# Substitutions in a nanobody designed against NrfJ

Target, NrfJ from an unclassified member of the Comamonadaceae: MKFFNKLLQSLALAVAVLPAAYAGEGQVVSVIDTAGYTYVEVDQQGSKIWLASEPVKVSPGQQISFEEFSLMTHFRSESLQRTFPVMRFVSAVKVVSEKPN

Starting nanobody: EVQLQASGGGLVQAGGSLRLSCAASGSFKGYIFMAWYRQSPGKERELVAKSYAGRTIYADSVKGRFTISNDAAKNTVDLQMNSLKPEDTAVYYCNALFVLQRGGLNHLENVWGQGTQVTVSS

Co-folded model of the target and the binder:
């Protein structure tokens, strides 16, 4: 039954491609609005990362949550004429309300 | 160079169905989103359906009737349109944000396909 080995290999490859949304939080450091995208620099406990999102209104100093769905290395934005070593593509960017009492 | 080609339009009676297909060609690494838009005469182009971040978004006017889906074997993004109404008459366009790799860098390119006419008669 050699046909079963091909099916198992195909299943393993399909599982490796499953999307995984990663929830993240951080404080906004800078915001760059462009036509069609908002780039957000976020501080996570002293480490700064860059996010790319659909248009969203956020400002420096705000705490935000987001869901990362893709990560790109050596990302070039022609609109900014800038290369980012790492750019994280995110969705569901929300300003986290003030701390609960 | 990446190109999109929409196909599958035509004339159909109200209550009928059509399946539109958006085929990508050229060299690309992947895509961030794919979407279908439509434009009726004298109106602005409006979003119909969008696949983004593992989720789908539909215009309220088409929810429950239209379904966006991916056909990995054909490298297409399809729009199944059921229970068609005369109000669905429009030119339908597919749109995608592609990831291209050039010179060791990853770029984004927003690409629009040429439209395909859908006409729904009473």
């Amino acid at each position: 039954m050699k046909f079963f080995n091909k099916l198992l290999q195909s299943l393993a490859l399909a599982v490796a491609v499953l999307p995984a949304a990663y929830a993240g939080e951080g404080q906004v450091v800078s915001v760059i609005d462009t036509a069609g995208y908002t780039y957000v620099e976020v501080d996570q406990q002293g480490s700064k990362i860059w996010l790319a999102s659909e248009p969203v209104k956020v400002s420096p100093g705000q705490q935000i949550s987001f869901e990362e769905f893709s990560l790109m290395t050596h990302f070039r934005s022609e609109s900014l004429q800038r290369t980012f070593p790492v750019m994280r593509f995110v969705s569901a960017v929300k300003v986290v309300s003030e701390k609960p009492n | 160079e990446v190109q999109l080609q929409a196909s599958g339009g035509g004339l159909v009676q109200a209550g009928g169905s059509l399946r539109l297909s958006c085929a990508a060609s050229g060299s690309f690494k992947g895509y961030i989103f794919m979407a279908w838009y439509r434009q009726s005469p004298g109106k602005e182009r409006e979003l119909v359906a969008k696949s983004y971040a593992g989720r789908t978004i539909y215009a309220d006017s088409v929810k429950g009737r239209f379904t966006i889906s991916n056909d990995a074997a054909k490298n297409t993004v399809d729009l199944q349109m059921n229970s068609l109404k005369p109000e669905d008459t429009a030119v339908y366009y597919c749109n995608a944000l592609f990831v291209l790799q050039r010179g060791g860098l990853n770029h984004l390119e927003n690409v629009w396909g040429q439209g395909t006419q859908v006409t729904v008669s009473s």

The site lay mostly on the target's strands. Binder I32 in CDR1 rested against target F69 and F89, while CDR2 reached from F69 to the acidic target residues E54 and E67. CDR3 ran from target Y37 and M72 along the stretch from T73 to E78.

All structures and outcomes here were computed, and none was tested by experiment. Numbering is sequential along each chain and follows no antibody scheme. Each mutant was built on, and compared with, the best design so far, called the incumbent.

## I32→W

In complex with the target, the I32→W mutant was predicted to lose a great deal of affinity. Tryptophan kept this CDR1 position's contacts with target F69 and F89 and added target A52, but the binder moved. The indole was probably too bulky to fit against these rings in the original arrangement.

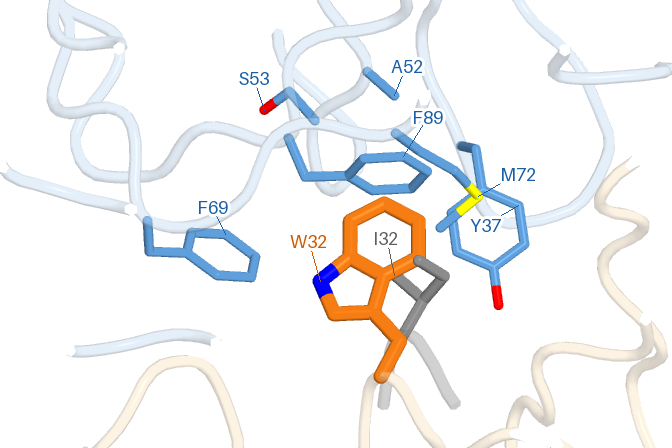
I32→W beside target A52, F69 and F89, with the old side chain gray, the new one orange and target residues blue. Only one of the repeated predictions is pictured each time, with dashes for its possible hydrogen bonds; the text follows the consensus of the predictions, so the two can differ.

## I32→V and L97→Y

Predicted affinity after I32→V and L97→Y was reduced. Valine still met target F69 and F89, and in CDR3 the tyrosine added target G36 to leucine's contact with target Y37. The binder resettled, bringing its F33 against Y37 too. Either the smaller residue at 32 or the larger one at 97 could have been responsible.

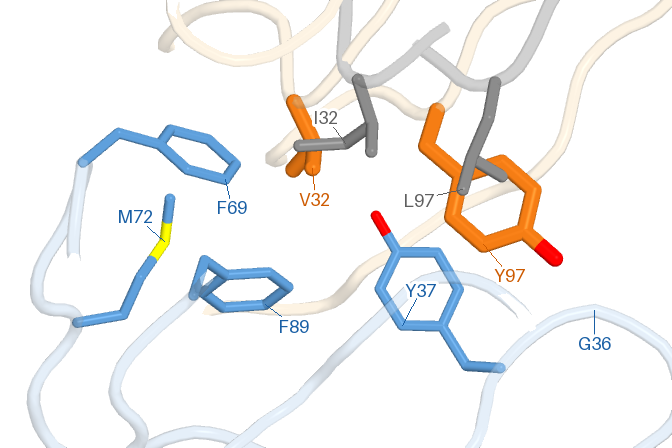
I32→V and L97→Y with target G36, Y37, F69 and F89.

## I32→Y, Y52→W and L105→N

With I32→Y, Y52→W and L105→N on the binder, predicted affinity fell far below the incumbent's. The complex could not be modelled reliably, so the new contacts were unknown. The substitutions enlarged both the CDR1 and CDR2 residues lying on target F69, and made polar a CDR3 leucine that had leaned on target H74 and R76. Their effects could not be separated.

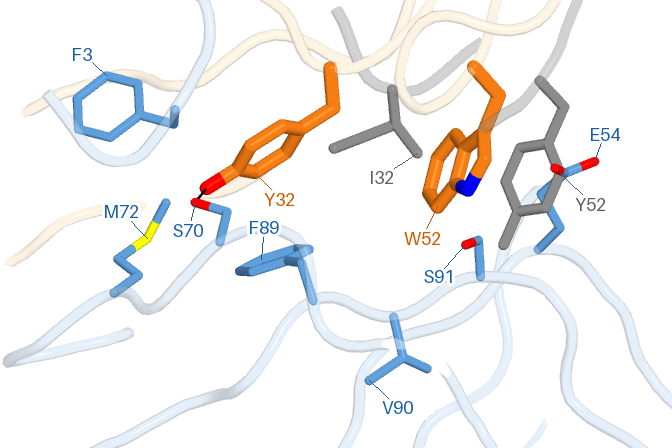
I32→Y and Y52→W near target E54, F89, V90 and S91.

## V99→F, G104→L and L105→F

The CDR3 combination V99→F, G104→L and L105→F was a probable impairment in the modelled complex. F99 met target M72 as valine had, and L104, like glycine, only grazed target H74. F105 kept target H74 and R76 and reached target T83. The added bulk thus found little new surface and may have forced the repositioning that accompanied it.

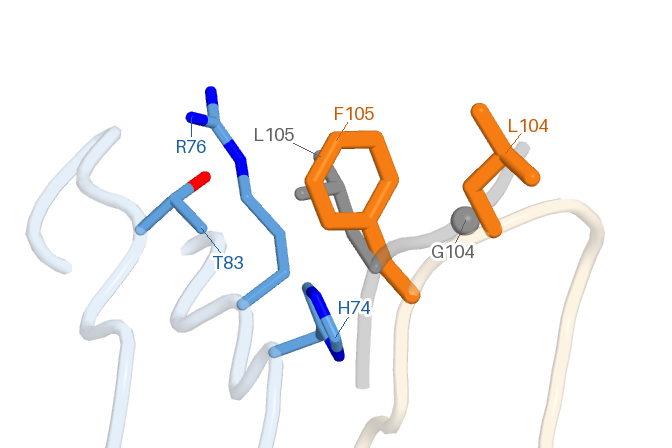
L105→F and G104→L beside target H74, R76 and T83.

## N106→W

The N106→W mutant was predicted to be strongly affinity-reducing. In CDR3, asparagine had touched target M72 and hydrogen-bonded to the backbone of target T73, while its own backbone paired with target H74 and R76. With tryptophan, no dependable placement emerged. A large ring probably fitted poorly where the two backbones ran so close.

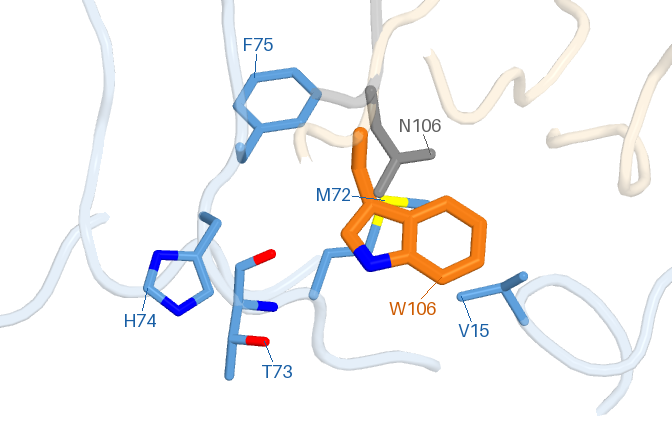
N106→W near target M72, T73, H74 and F75.

## A53→Y and R55→H

After A53→Y and R55→H in CDR2, computed affinity dropped. Tyrosine kept alanine's contact with target F69, and also touched target A16 and hydrogen-bonded to its backbone. Histidine replaced arginine's salt bridge to target E67 with a hydrogen bond, and the binder's seating changed. Losing the charge pair or crowding F69 could each have outweighed the new contacts.

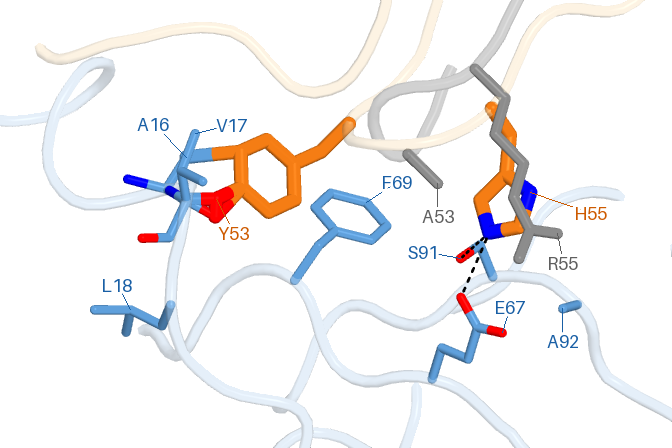
A53→Y and R55→H with target A16, E67 and F69.

## L105→F and H107→G

The binder carrying L105→F and H107→G had lower predicted affinity than the incumbent. In an altered pose, F105 again added target T83 to H74 and R76. Glycine only brushed target F75 and R76, where histidine had lain against R76 and hydrogen-bonded to target E78. That loss was a plausible cause, although L105→F was never tested alone.

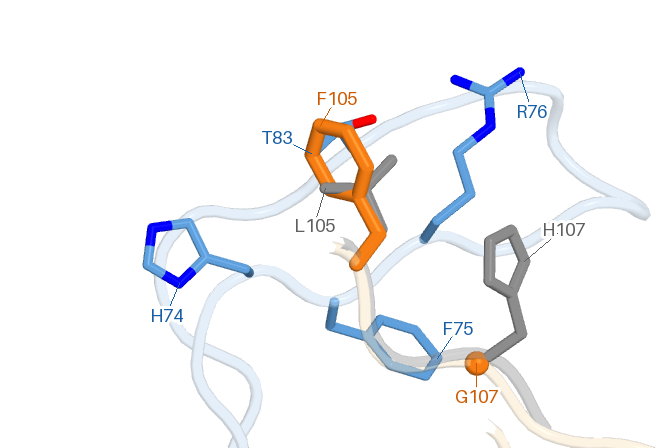
L105→F and H107→G near target H74, F75, R76 and T83, with the old binder laid onto the new pose.

## F33→R

F33→R was a probable improvement in computed affinity, and the mutant became the incumbent. The CDR1 phenylalanine had made no consistent contact with the target, while arginine came just within reach of target E54 as the binder adjusted its position. A positive charge near that carboxylate may have helped, though so faint a contact did not fully explain the gain.

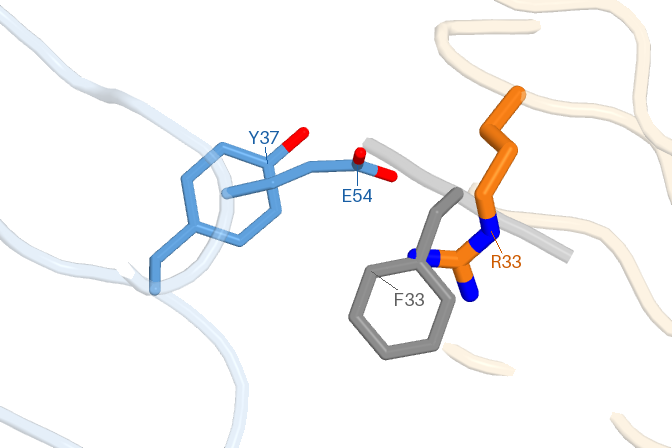
F33→R near target Y37 and E54.

## N106→F

Modelled with the target, N106→F was an affinity-reducing change. Phenylalanine kept the backbone pairing with target H74 and R76 and touched target F3 and M72, but lost the hydrogen bond to target T73. As the binder moved, its I32 left target F69, while its R33 and K50 drew closer to target E54 and its Y52 hydrogen-bonded to target Y37. Together with the tryptophan result, this suggested that position 106 needed a small polar side chain.

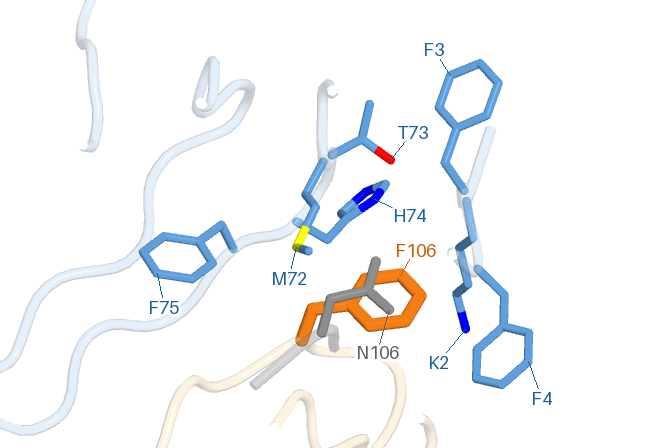
N106→F with target F3, M72, T73 and H74.

## Y52→W

Affinity after Y52→W was predicted to be lower. Tryptophan preserved tyrosine's contacts with target E54 and F69 and the hydrogen bond to the backbone of target V90, and added target S53. The binder shifted, and its R33 hydrogen-bonded to the backbone of target G36. The contacts showed no obvious loss, so the larger ring may simply have fitted less comfortably.

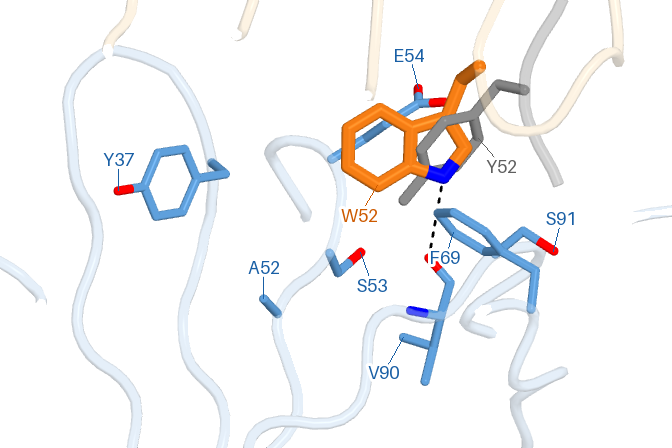
Y52→W with target S53, E54, F69 and V90.

## A53→G, V99→A and H107→R

With A53→G, V99→A and H107→R, predicted affinity rose above the incumbent's, and all three were carried forward. In the incumbent, H107 had lain against target R76 but no longer bonded to target E78. Arginine kept the R76 contact and formed a salt bridge with E78. A99 still met target M72, G53 loosened the contact with target F69, and binder Y52 gained target S91. The salt bridge was an attractive explanation, but the two smaller side chains might also have eased the fit.

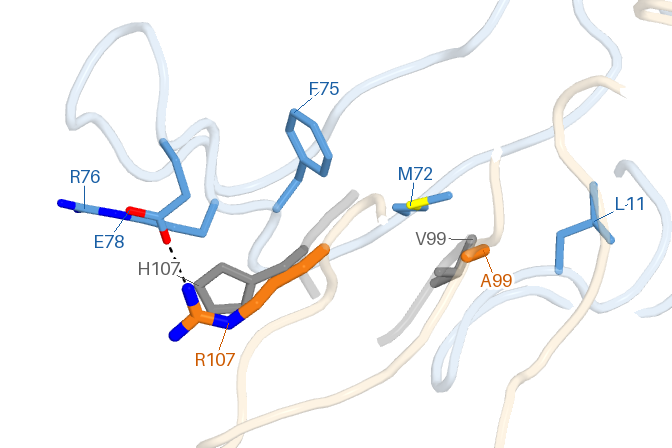
H107→R and V99→A with target M72, R76 and E78.

## Y52→I

Y52→I was a probable wash in the predictions, so tyrosine stayed. Isoleucine held target E54, F69 and S91 but lost target V90, including the backbone hydrogen bond. Meanwhile, binder R33 formed a salt bridge with E54 and binder R55 reached S91. Neither the ring nor its hydrogen bond appeared essential, perhaps because these neighbors compensated.

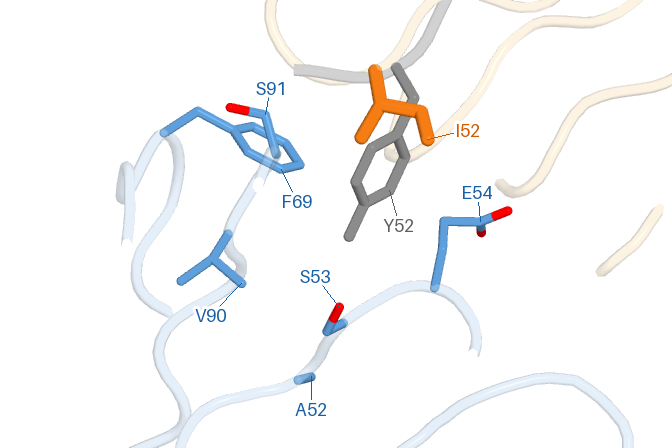
Y52→I with target E54, F69, V90 and S91.

## G30→Y

For the modelled complex, G30→Y was affinity-neutral and was not kept. The CDR1 glycine had no lasting contact, whereas tyrosine hydrogen-bonded to target S70 and lay against target M72. The contacts did not explain why this brought no benefit, though giving up glycine's backbone freedom may have offset them.

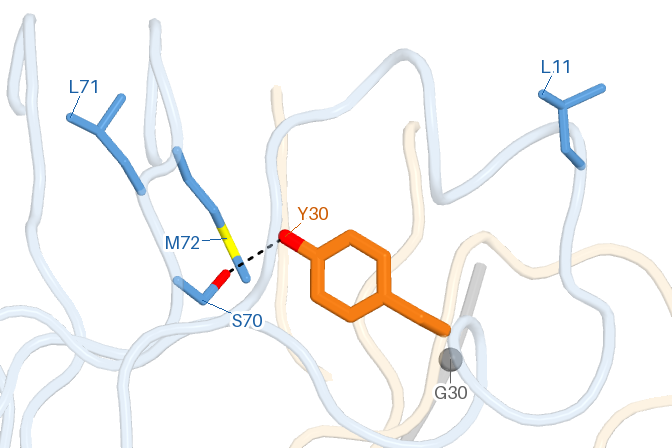
G30→Y beside target S70 and M72.

## Y52→F, Q101→P and R107→Y

Predicted affinity after Y52→F, Q101→P and R107→Y declined. Phenylalanine stayed on target E54, F69 and S91 and added target S53, but lost target V90 and its hydrogen bond. Y107 touched target R76 and E78 without arginine's salt bridge. Position 101 remained off the target, though proline could have reshaped CDR3, where binder N106 lost target M72. No single substitution could be blamed.

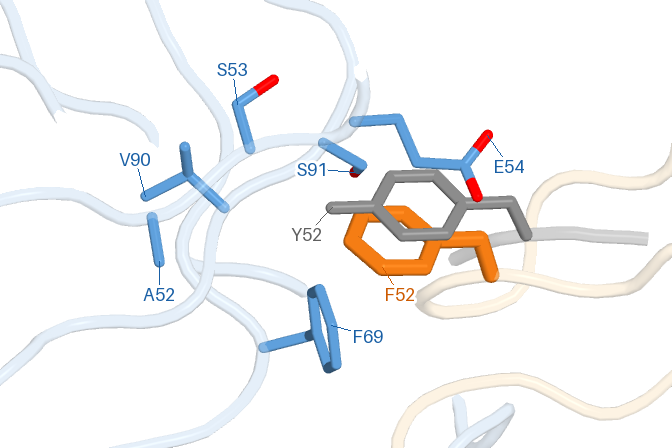
Y52→F with target S53, E54, F69, V90 and S91.

## Y52→N

With Y52→N on the binder, computed affinity decreased relative to the incumbent. Asparagine retained target E54 and F69 but lost target V90 and S91, although binder R55 picked up S91. Since isoleucine had also lacked the V90 hydrogen bond at no net cost, the likelier problem was reduced nonpolar bulk against F69.

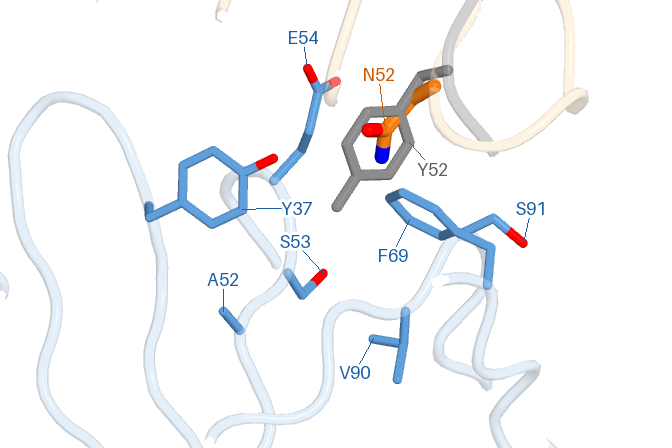
Y52→N with target E54, F69, V90 and S91.

## G30→Q, Y52→D and L108→E

G30→Q, Y52→D and L108→E together amounted to a severe predicted impairment. No trustworthy arrangement of the complex was found. Position 30 had been clear of the target, but aspartate put a negative charge at a position next to target E54. Glutamate replaced a CDR3 leucine nestled among target Y37, M72, F75 and F89. Charge repulsion and burial of a carboxylate were both plausible causes.

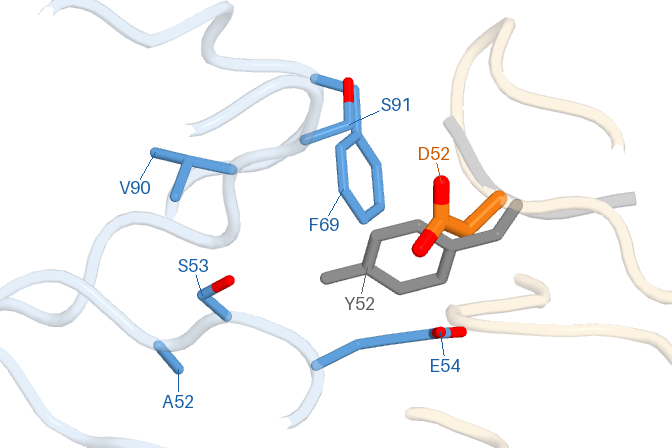
Y52→D near target E54, F69, V90 and S91.

## L97→V and E109→K

In complex with the target, the L97→V and E109→K mutant was predicted to be affinity-enhancing, and it replaced the incumbent. Valine only skimmed target Y37, which leucine had rested on, and position 109 made no stable contact before or after. Binder R33, however, now formed a salt bridge with target E54. The shorter side chain or the charge reversal might have helped indirectly, but that bridge had also appeared in mutants that did not improve, so the cause remained uncertain.

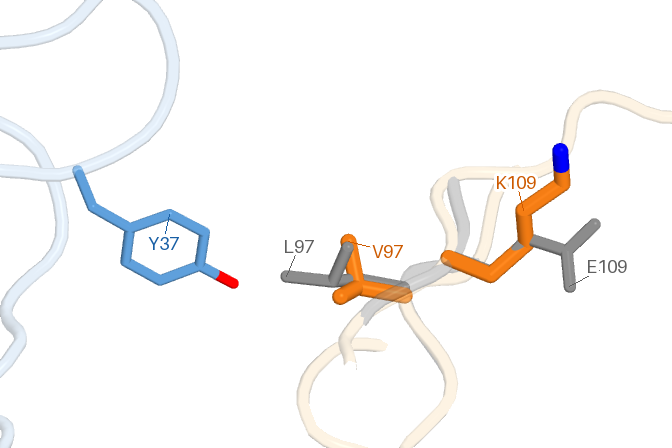
L97→V and E109→K with target Y37.

## The resulting design

Best design overall: EVQLQASGGGLVQAGGSLRLSCAASGSFKGYIRMAWYRQSPGKERELVAKSYGGRTIYADSVKGRFTISNDAAKNTVDLQMNSLKPEDTAVYYCNAVFALQRGGLNRLKNVWGQGTQVTVSS

It carried F33→R, A53→G, L97→V, V99→A, H107→R and E109→K. Its predicted affinity was far better than that of the starting nanobody, and its interface was modelled with confidence.

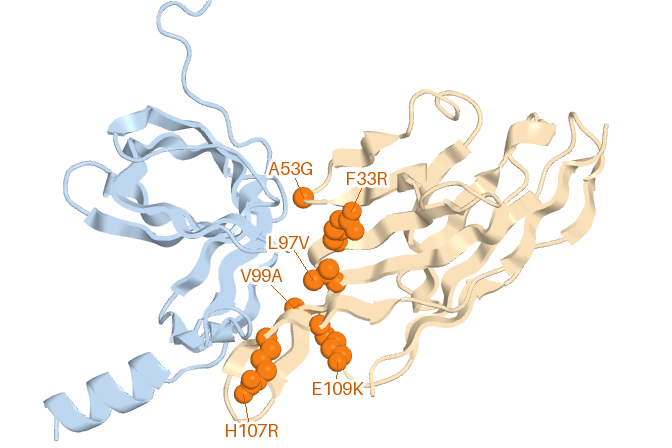
The whole final complex, with the target pale blue, the binder pale orange and side chains that differ from the start as orange spheres.

## What the predictions favor against NrfJ

The predictions favored medium-sized aliphatic side chains on the hydrophobic patch around target Y37, F69, M72, F75 and F89, supplied by binder I32 and L108. Binder position 52 did best with tyrosine, which hydrogen-bonded to the backbone of target V90, or about equally with isoleucine. In CDR3, N106 tied the loop to the target backbone at T73, H74 and R76, with L105 resting alongside.

Around this core, the favored design set positive charges against the target's acids: R33 and K50 with target E54, R55 with target E67, and R107 with target E78, despite the like charge of nearby target R76. Of these, only R33 was introduced alone. Small residues at binder positions 53, 97 and 99, and lysine at 109, were supported only in combination.

The clearest things to avoid were tryptophan at binder position 32, aromatics at 106, and tryptophan or asparagine at 52. Acids at 52 and 108 were suspect, though tested only together. Larger side chains often added contacts without improving predicted affinity, so the site appeared to reward close fit and well-placed charge more than bulk.